The target is a Bacillus protein of the DUF3219 family, possibly a single domain of it. The site combines a helical stretch with neighbouring strands and loops, and the binder is an antibody Fv.

Target sequence: MELLELNGVRLKMYDCKESAGKNGRVISFILKVTSETYHDIAVLLYEKTFEIKVPKRGLDFRGKITNYYTSVTNLYNKDETGDFFVEMTEI

Starting design: VH: QVQLQESGAELVRPGASVKLSCKASGYTFTNYNMNWVKQRPGQGLEWIGNINPKSGVINYNQKFKDKATLTVDKSSNTAYIQLSSPTSEDSAVYYCTREELPVLYWGQGTTLTVSA VL: DIQLTQSPALMSASPGEKVTMTCSASSSISLVYWYQQKPRSSPKPWIYLTNKLESGVPARFSGSGSGTSYSLTISSMEAEDAATYYCQQNYFGLTTFGGGTKLELK

Backbone model:
């Protein structure tokens, strides 16, 4: 678990991976969302471009979403916790 | 301009498997989930499922998990839905939709008729 | 399973009337999306994030709600507003639609 800032909003991210793409840095990560946090995260991810900061890795760049999906194992059980996989690429 | 070109109308016999296609253009195919939605004549919208073209992850509506199979062909930017053992209940318009977290942008639809 | 129930299923409004239709969820949800569908046409995105209008949607439309109760309002009915309206929610990749409200000009 690691700190991520998107457009000044602090989030906990999991499984952060860095790579290089054709046009710059690529970062991927998992956001764990609950029914209570889903709204704010969805609104945030609707923005077109992001100021991406990962202090522990010294990352500070602008990027856009280049892939996402949700991974749900058992939606109807309880907990109402889900994973947003997000990939962002430097602009 | 974003376009979703769905296959033409289909008339099939009960039990004959059918595969409908949705060819995407005007955007990076692998960056957006593709959804399928069913609408029977004069009725509402039913979400069938979605597929992420990059990862291959699929979410199905449980109602359709034994009826529909979602696939993609990344080389042709085409999404597919295959319907197994069609019955008259499967006669409907089938839409593909490009998902933009989670707003849906729709193709023109394909009419499937399963004759008695 | 989250179920969305739209009310009324069918309604009529005269030009200039205020229209309100509802979308009720079987359990608390965070966001609702609305689509407009006219005959022989695909649904169009209309309202997103519960209360934000898609580009080109007339300002007479509004959306509101929270928890289990959401609504779409037209402040003053116009002829081109006659259509069927669907609400949608998405929960971790699973999408649910309401049954629709058919709005007729009267």
């Amino acid at each position: 678990m690691e700190l991520l800032e998107l457009n000044g909003v602090r989030l906990k991210m999991y499984d952060c991976k860095e790579s290089a793409g054709k046009n710059g840095r690529v970062i991927s990560f998992i956001l764990k969302v609950t029914s209570e946090t889903y709204h704010d995260i969805a609104v945030l991810l609707y923005e077109k471009t992001f100021e991406i900061k990962v202090p522990k890795r010294g990352l500070d760049f602008r990027g856009k979403i280049t892939n996402y999906y949700t991974s749900v194992t058992n939606l109807y059980n309880k907990d109402e916790t889900g994973d947003f996989f997000v990939e962002m690429t430097e602009i | 301009q974003v376009q979703l070109q769905e296959s033409g109308a289909e008339l099939v016999r009960p039990g004959a498997s059918v595969k409908l296609s949705c060819k995407a253009s005007g955007y990076t195919f692998t960056n957006y989930n593709m959804n399928w939605v069913k609408q029977r004549p004069g009725q509402g919208l039913e979400w069938i499922g979605n597929i992420n073209p990059k990862s291959g992850v699929i979410n199905y509506n449980q109602k359709f998990k034994d009826k529909a199979t979602l696939t993609v062909d990344k080389s042709s930017n085409t999404a597919y839905i295959q319907l197994s053992s069609p019955t008259s209940e499967d006669s409907a318009v089938y839409y593909c939709t490009r998902e933009e977290l989670p707003v849906l942008y729709w193709g023109q639809g394909t009419t499937l008729t399963v004759s008695a | 399973d989250i179920q969305l129930t739209q009310s009324p299923a069918l309604m009529s409004a005269s030009p200039g009337e205020k229209v309100t239709m509802t979308c009720s969820a079987s359990s608390s949800i965070s966001l609702v999306y609305w689509y407009q569908q006219k005959p022989r046409s695909s649904p169009k995105p209309w309202i997103y994030l519960t209360n934000k209008l898609e580009s080109g949607v007339p300002a007479r439309f509004s959306g509101s709600g929270s928890g289990t109760s959401y609504s779409l309002t037209i402040s003053s009915m116009e002829a081109e507003d006659a259509a069927t309206y669907y609400c949608q929610q998405n929960y971790f990749g699973l999408t649910t639609f309401g049954g629709g409200t058919k709005l007729e000009l009267k």

Binder residues are marked VH or VL and numbered sequentially along each chain, not by an antibody scheme. Unmarked residues are the target's. At the start, VH meets the strand from T66 to Y69 and the helix at L45 and Y46, while VL reaches Y38, H39, Y46, T70 and nearby loops. All structures and binding outcomes here are computed, and none comes from an experiment.

If we swap in VH E to M at position 100 and VL F to L at position 92, does the binder hold the target any differently? Yes, its predicted hold is far weaker, and the starting design remains the working design. VH E100 only grazes Y46 and Y68, but VL F92 nestles among V33, Y38, V72 and F84. The variant has no reliable placement. Leucine may fill that hydrophobic pocket poorly, though either edit could be responsible.

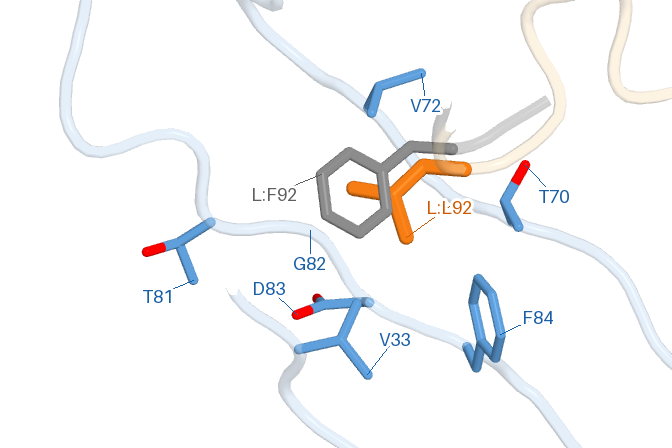
VL F to L at position 92, overlaid on the earlier pose near V33, V72 and F84, with the old side chain gray, the new one orange and the target's residues blue. In every panel, a dashed line is a polar contact in that particular model; a bond that most other predictions lack is treated as absent in the text.

Would VH S to K at position 55 and VL L to P at position 94 be worth keeping? No, predicted binding declines sharply. VH S55 rests against Y69 and VL L94 against L75, and the variant's contacts are uncertain. Lysine brings charge beside an aromatic ring, while proline may distort CDR-L3.

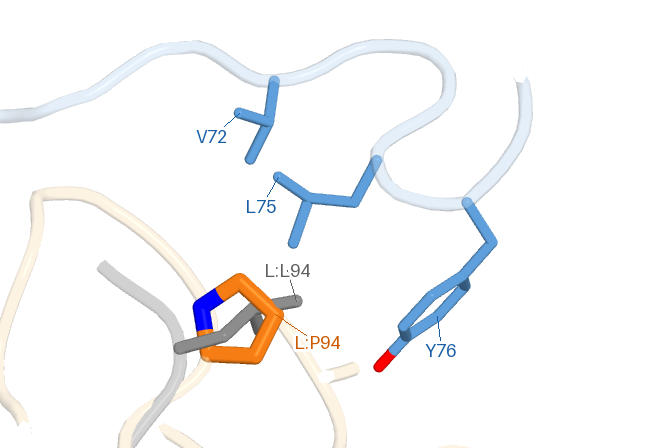
VL L to P at position 94, overlaid on the earlier pose beside V72, L75 and Y76.

Is binding impaired by VH V to R at position 103 with VL Y to G at position 91? Yes, it is predicted to be impaired. VH V103 only brushes Y46, whereas VL Y91 lies against S35, L75 and E80. No dependable pose emerges, perhaps because glycine removes that ring and loosens the loop.

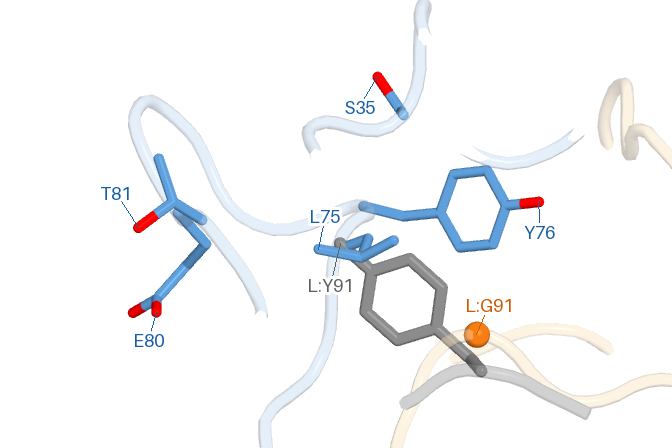
VL Y to G at position 91, near S35, L75 and E80.

Do VH V to G at position 103 and VL L to I at position 31 make the binder stick better? No, they make modelled binding worse. VL L31 leans on H39, and isoleucine, which branches closer to the backbone, may fit differently. Glycine could also unsettle CDR-H3. With the pose unresolved, both explanations are tentative.

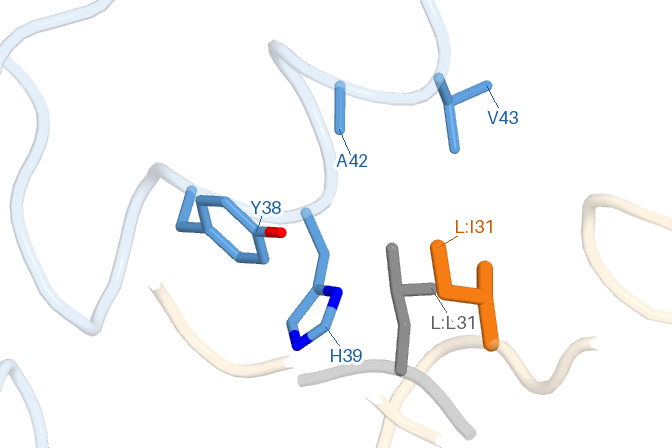
VL L to I at position 31, near Y38, H39, A42 and V43.

Does the design with VH N to R at position 52 and VL F to W at position 92 hold on more tightly? Seemingly not; its predicted grip loosens. VH N52 hydrogen-bonds to N67 and the Y68 backbone and touches Y69, while VL F92 fills its pocket. Both replacements are larger and may crowd these spots, but the new pose is too uncertain to tell.

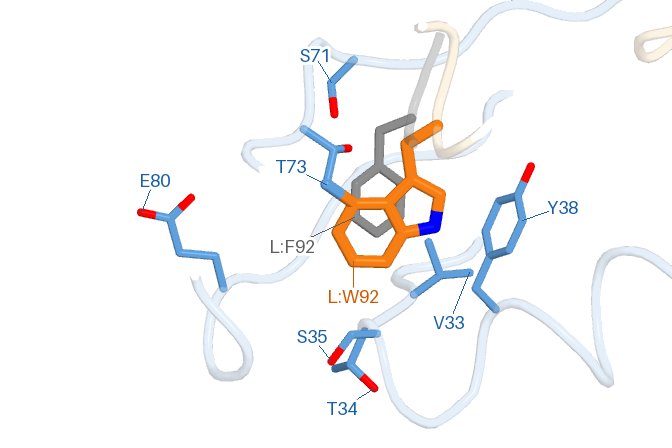
VL F to W at position 92, with V33, T34, S35 and Y38.

Does VH I to T at position 58 improve binding, or is it a liability? Neither; it is about neutral in the prediction. Neither side chain keeps a lasting contact with the target, which probably explains why the added polarity matters so little. The working design is still the starting one.

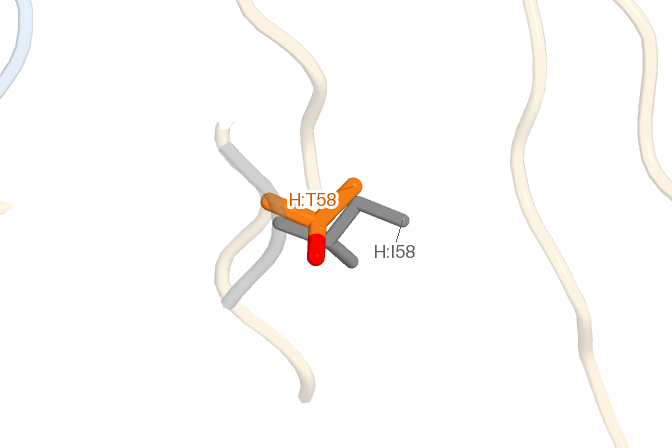
VH I to T at position 58, with no target residue close enough to draw.

With VH L to Q at position 101 and VL L to F at position 31, does the binder's hold change? Yes, it is predicted to hold better, and this becomes the working design. VL F31 keeps H39 and reaches V43, plausibly because a ring covers more of the helix. VH Q101 still touches Y46 and Y68 but gives up L45 and a backbone hydrogen bond to Y68. The VH T30 backbone gains a bond to N67. Neither edit can take the credit alone.

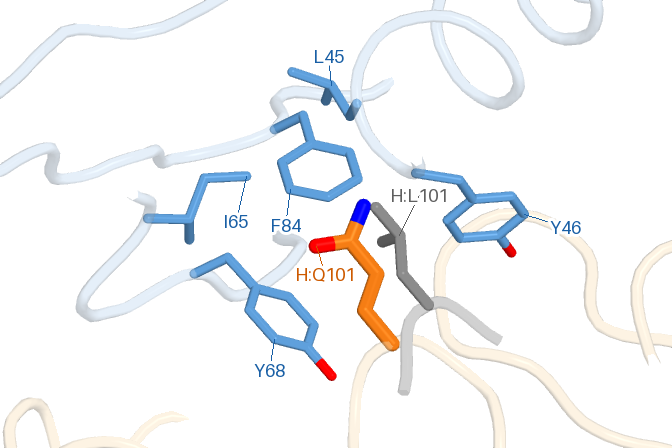
VH L to Q at position 101, among L45, Y46 and Y68.

If VH S to F at position 55 and VH P to F at position 102 were adopted, would they be worth keeping? Yes, computed binding improves, and both join the working design. VH F55 extends the Y69 contact to N67 and F85. VH P102 has no steady contact, whereas VH F102 settles against Y68 and F84 and bonds to Y68 through its backbone. VH Q101 trades its Y68 contact for a backbone bond to Y46. Both new rings meet aromatic neighbours, a likely source of the gain.

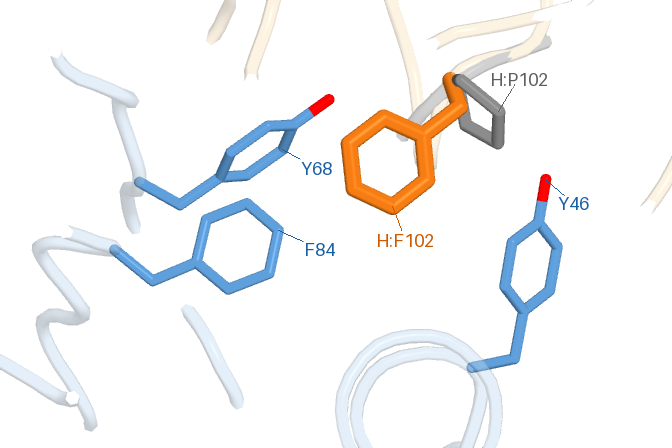
VH P to F at position 102, beside Y46, Y68 and F84.

Does binding suffer from VH N to S at position 59 with VH Q to E at position 101? Yes, severely, by prediction. In the working design, VH N59 hydrogen-bonds to the T70 backbone and VH Q101 to the backbone of L45 and Y46. The variant cannot be placed with confidence. Serine may be too short, and charged glutamate cannot donate a hydrogen bond to a backbone carbonyl as glutamine can.

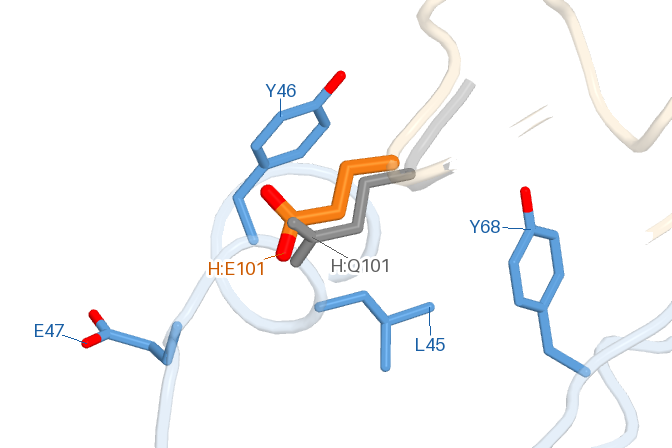
VH Q to E at position 101, overlaid on the earlier pose near L45, Y46 and E47.

Do VH N to G at position 52 and VL F to I at position 31 help the binder stick? No, modelled binding is much worse. Glycine loses the hold of VH N52 on N67, Y68 and Y69, and the bonds from VH N33 and VH N59 to the strand also disappear. VL I31 keeps V43 but exchanges H39 and A42 for Y46. A few new contacts elsewhere apparently cannot make up for these losses.

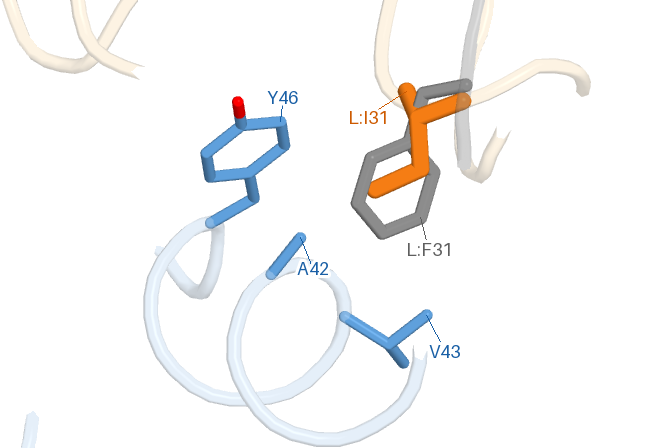
VL F to I at position 31, with the old binder laid onto the new pose near A42, V43 and Y46.

Do VH N to E at position 31 and VH Q to L at position 101 give a tighter hold? Seemingly yes; predicted binding improves, and the working design takes both. VH E31 rests on T66, which the asparagine only skims. The restored VH L101 gives up glutamine's side-chain hydrogen bonds but lies against Y46 and Y68, bonding to both through its backbone. Leucine plausibly suits these rings, so the earlier gain with glutamine may owe more to VL F31.

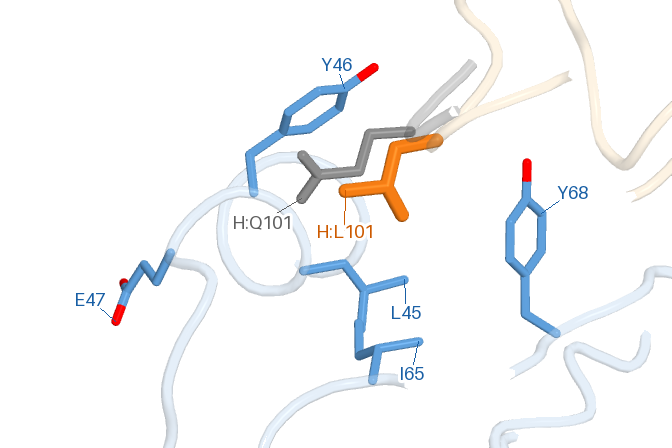
VH Q to L at position 101, among L45, Y46 and Y68.

Is VH V to L at position 57 with VH F to D at position 102 an improvement or a liability? It is a large predicted liability. VH D102 hydrogen-bonds to Y46 but abandons Y68 and F84, probably a poor trade in so hydrophobic a spot. VH L57 adds F85 to its Y69 contact, yet VH F55 loses both, as though displaced, and VH N52 loses its bond to Y68.

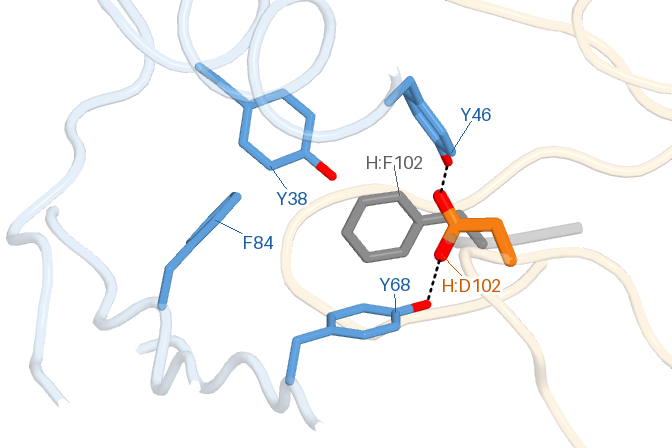
VH F to D at position 102, near Y46, Y68 and F84.

If we swap in VH N to D at position 52 and VH F to V at position 55, is the hold any different? Yes, the binder is expected to lose much of its hold. VH D52 keeps N67 and Y69 but not the bond to the Y68 backbone, perhaps because it lacks the amide donor. The smaller VH V55 reaches only Y69. A new salt bridge between VH E100 and K48 does not rescue the design.

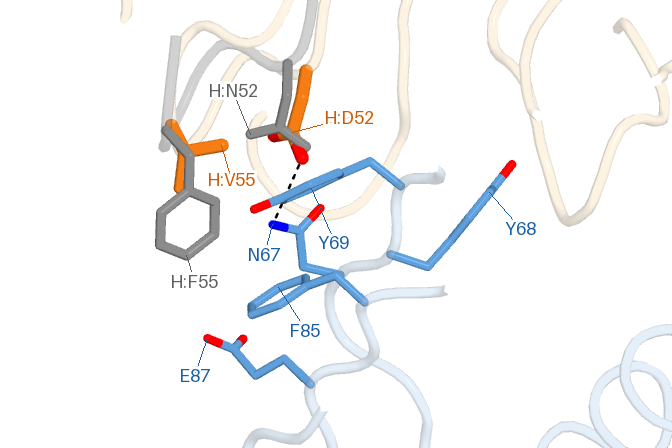
VH N to D at position 52 and VH F to V at position 55, beside N67, Y68, Y69 and F85.

Would VH N to F at position 52 and VH N to H at position 59 be worth adopting? No, computed binding falls steeply. Both asparagines hydrogen-bond to the target's backbone, at Y68 and T70 respectively. The variant finds no trustworthy pose, but rings seem ill suited to copying those close polar contacts.

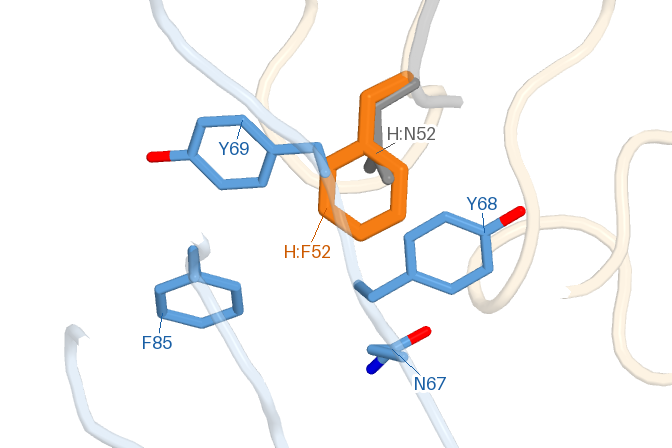
VH N to F at position 52, near N67, Y68, Y69 and F85.

Is binding impaired by VH N to Y at position 52 with VL L to F at position 49? Yes, the predicted damage is large. VL L49 normally sits against Y46, and the new contacts are unresolved. Tyrosine's hydroxyl probably lies too far out to replace the bonds of VH N52. Every replacement of that asparagine so far fares worse, though always alongside another edit.

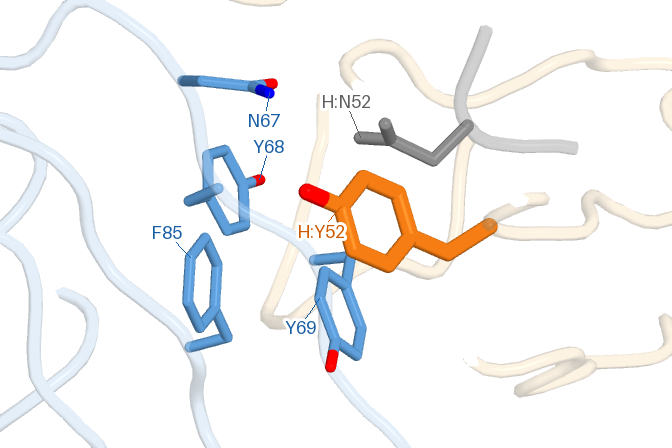
VH N to Y at position 52, near N67, Y68, Y69 and F85.

Does VL S to V at position 30 make the binder stick better? No, modelled binding stays roughly where it was, and serine remains. Both side chains touch Y38 and H39, suggesting that a small residue serves here with or without a hydroxyl.

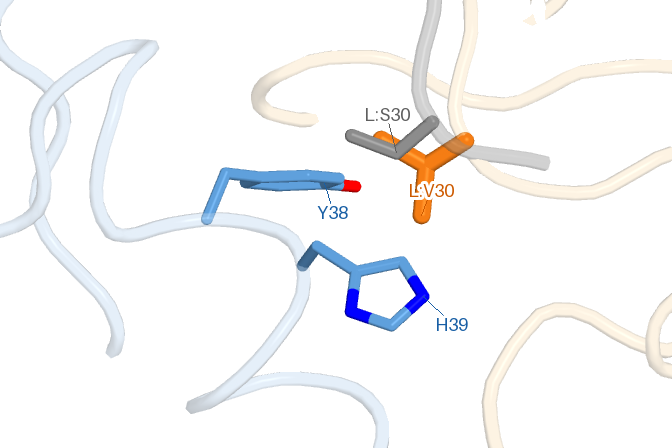
VL S to V at position 30, beside Y38 and H39.

Does the design with VL F to Y at position 31 and VL L to S at position 49 hold more tightly? Seemingly not; its computed grip loosens. VL F31 spans Y38, H39, A42 and V43, but VL Y31 retains only V43, possibly because its hydroxyl shifts the ring. VL S49 scarcely reaches Y46. Both edits thin the contact with the helix.

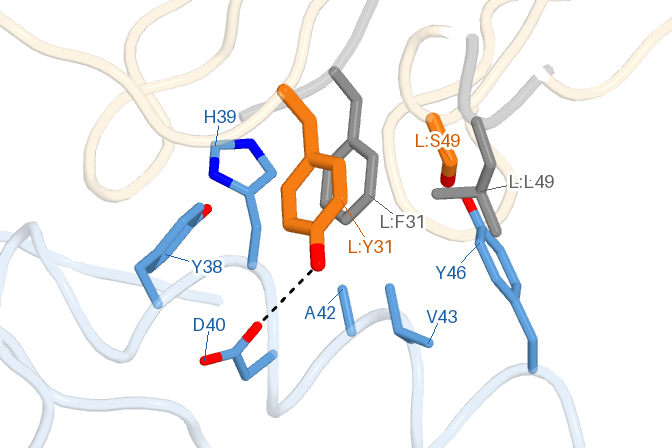
VL F to Y at position 31 and VL L to S at position 49, near H39, A42, V43 and Y46.

Does VL T to S at position 95 improve binding, or is it a liability? It improves predicted binding and enters the working design. Neither residue makes steady contact with the target, so the effect is probably indirect. VL Y91 gains Y38 and VL L94 gains L75, while VH L101 stops resting on Y68 and VL G93 loses its backbone bond to T70. Removing a methyl group may let CDR-L3 resettle, but these mixed changes do not clearly explain the gain.

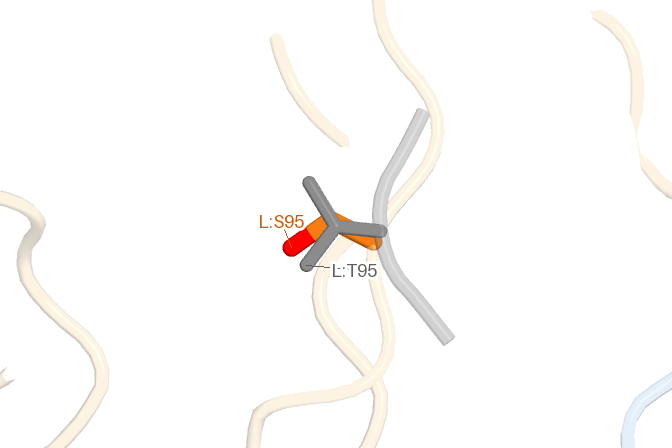
VL T to S at position 95, with no target residue close enough to draw.

This last working design is the best overall, with a confidently modelled interface and far better predicted binding than the start. It carries VH E31, VH F55, VH F102, VL F31 and VL S95, with VH position 101 back at leucine.

Final design: VH: QVQLQESGAELVRPGASVKLSCKASGYTFTEYNMNWVKQRPGQGLEWIGNINPKFGVINYNQKFKDKATLTVDKSSNTAYIQLSSPTSEDSAVYYCTREELFVLYWGQGTTLTVSA VL: DIQLTQSPALMSASPGEKVTMTCSASSSISFVYWYQQKPRSSPKPWIYLTNKLESGVPARFSGSGSGTSYSLTISSMEAEDAATYYCQQNYFGLSTFGGGTKLELK

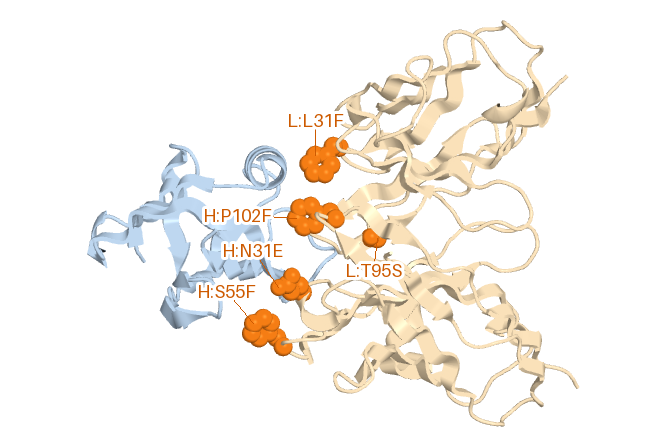
The whole final complex, with the target pale blue, the binder pale orange and side chains that differ from the start as orange spheres.

The predictions favor small polar side chains along the target's strand: VH N52 for N67 and Y68, supported by VH N33 at the Y68 backbone and VH N59 at the T70 backbone. Nearby, VH K54 pairs with E87 and VH E31 rests on T66.

Around that strand, they favor hydrophobic cover. VH F55 meets Y69 and F85, and VH L101 and VH F102 together cover L45, Y46, Y68 and F84. VL F92 fills the pocket of V33, Y38, I41 and F84, while VL F31 and VL L49 hold the helix. VL Y91 and VL L94 complete the CDR-L3 contacts, with serine preferred to threonine at VL position 95.

The predictions argue against replacing VH N52, putting acidic residues at VH positions 101 or 102, or exchanging the interface phenylalanines, even for other aromatics. Most of these lessons come from paired edits, so the overall pattern is firmer than the verdict on any one residue.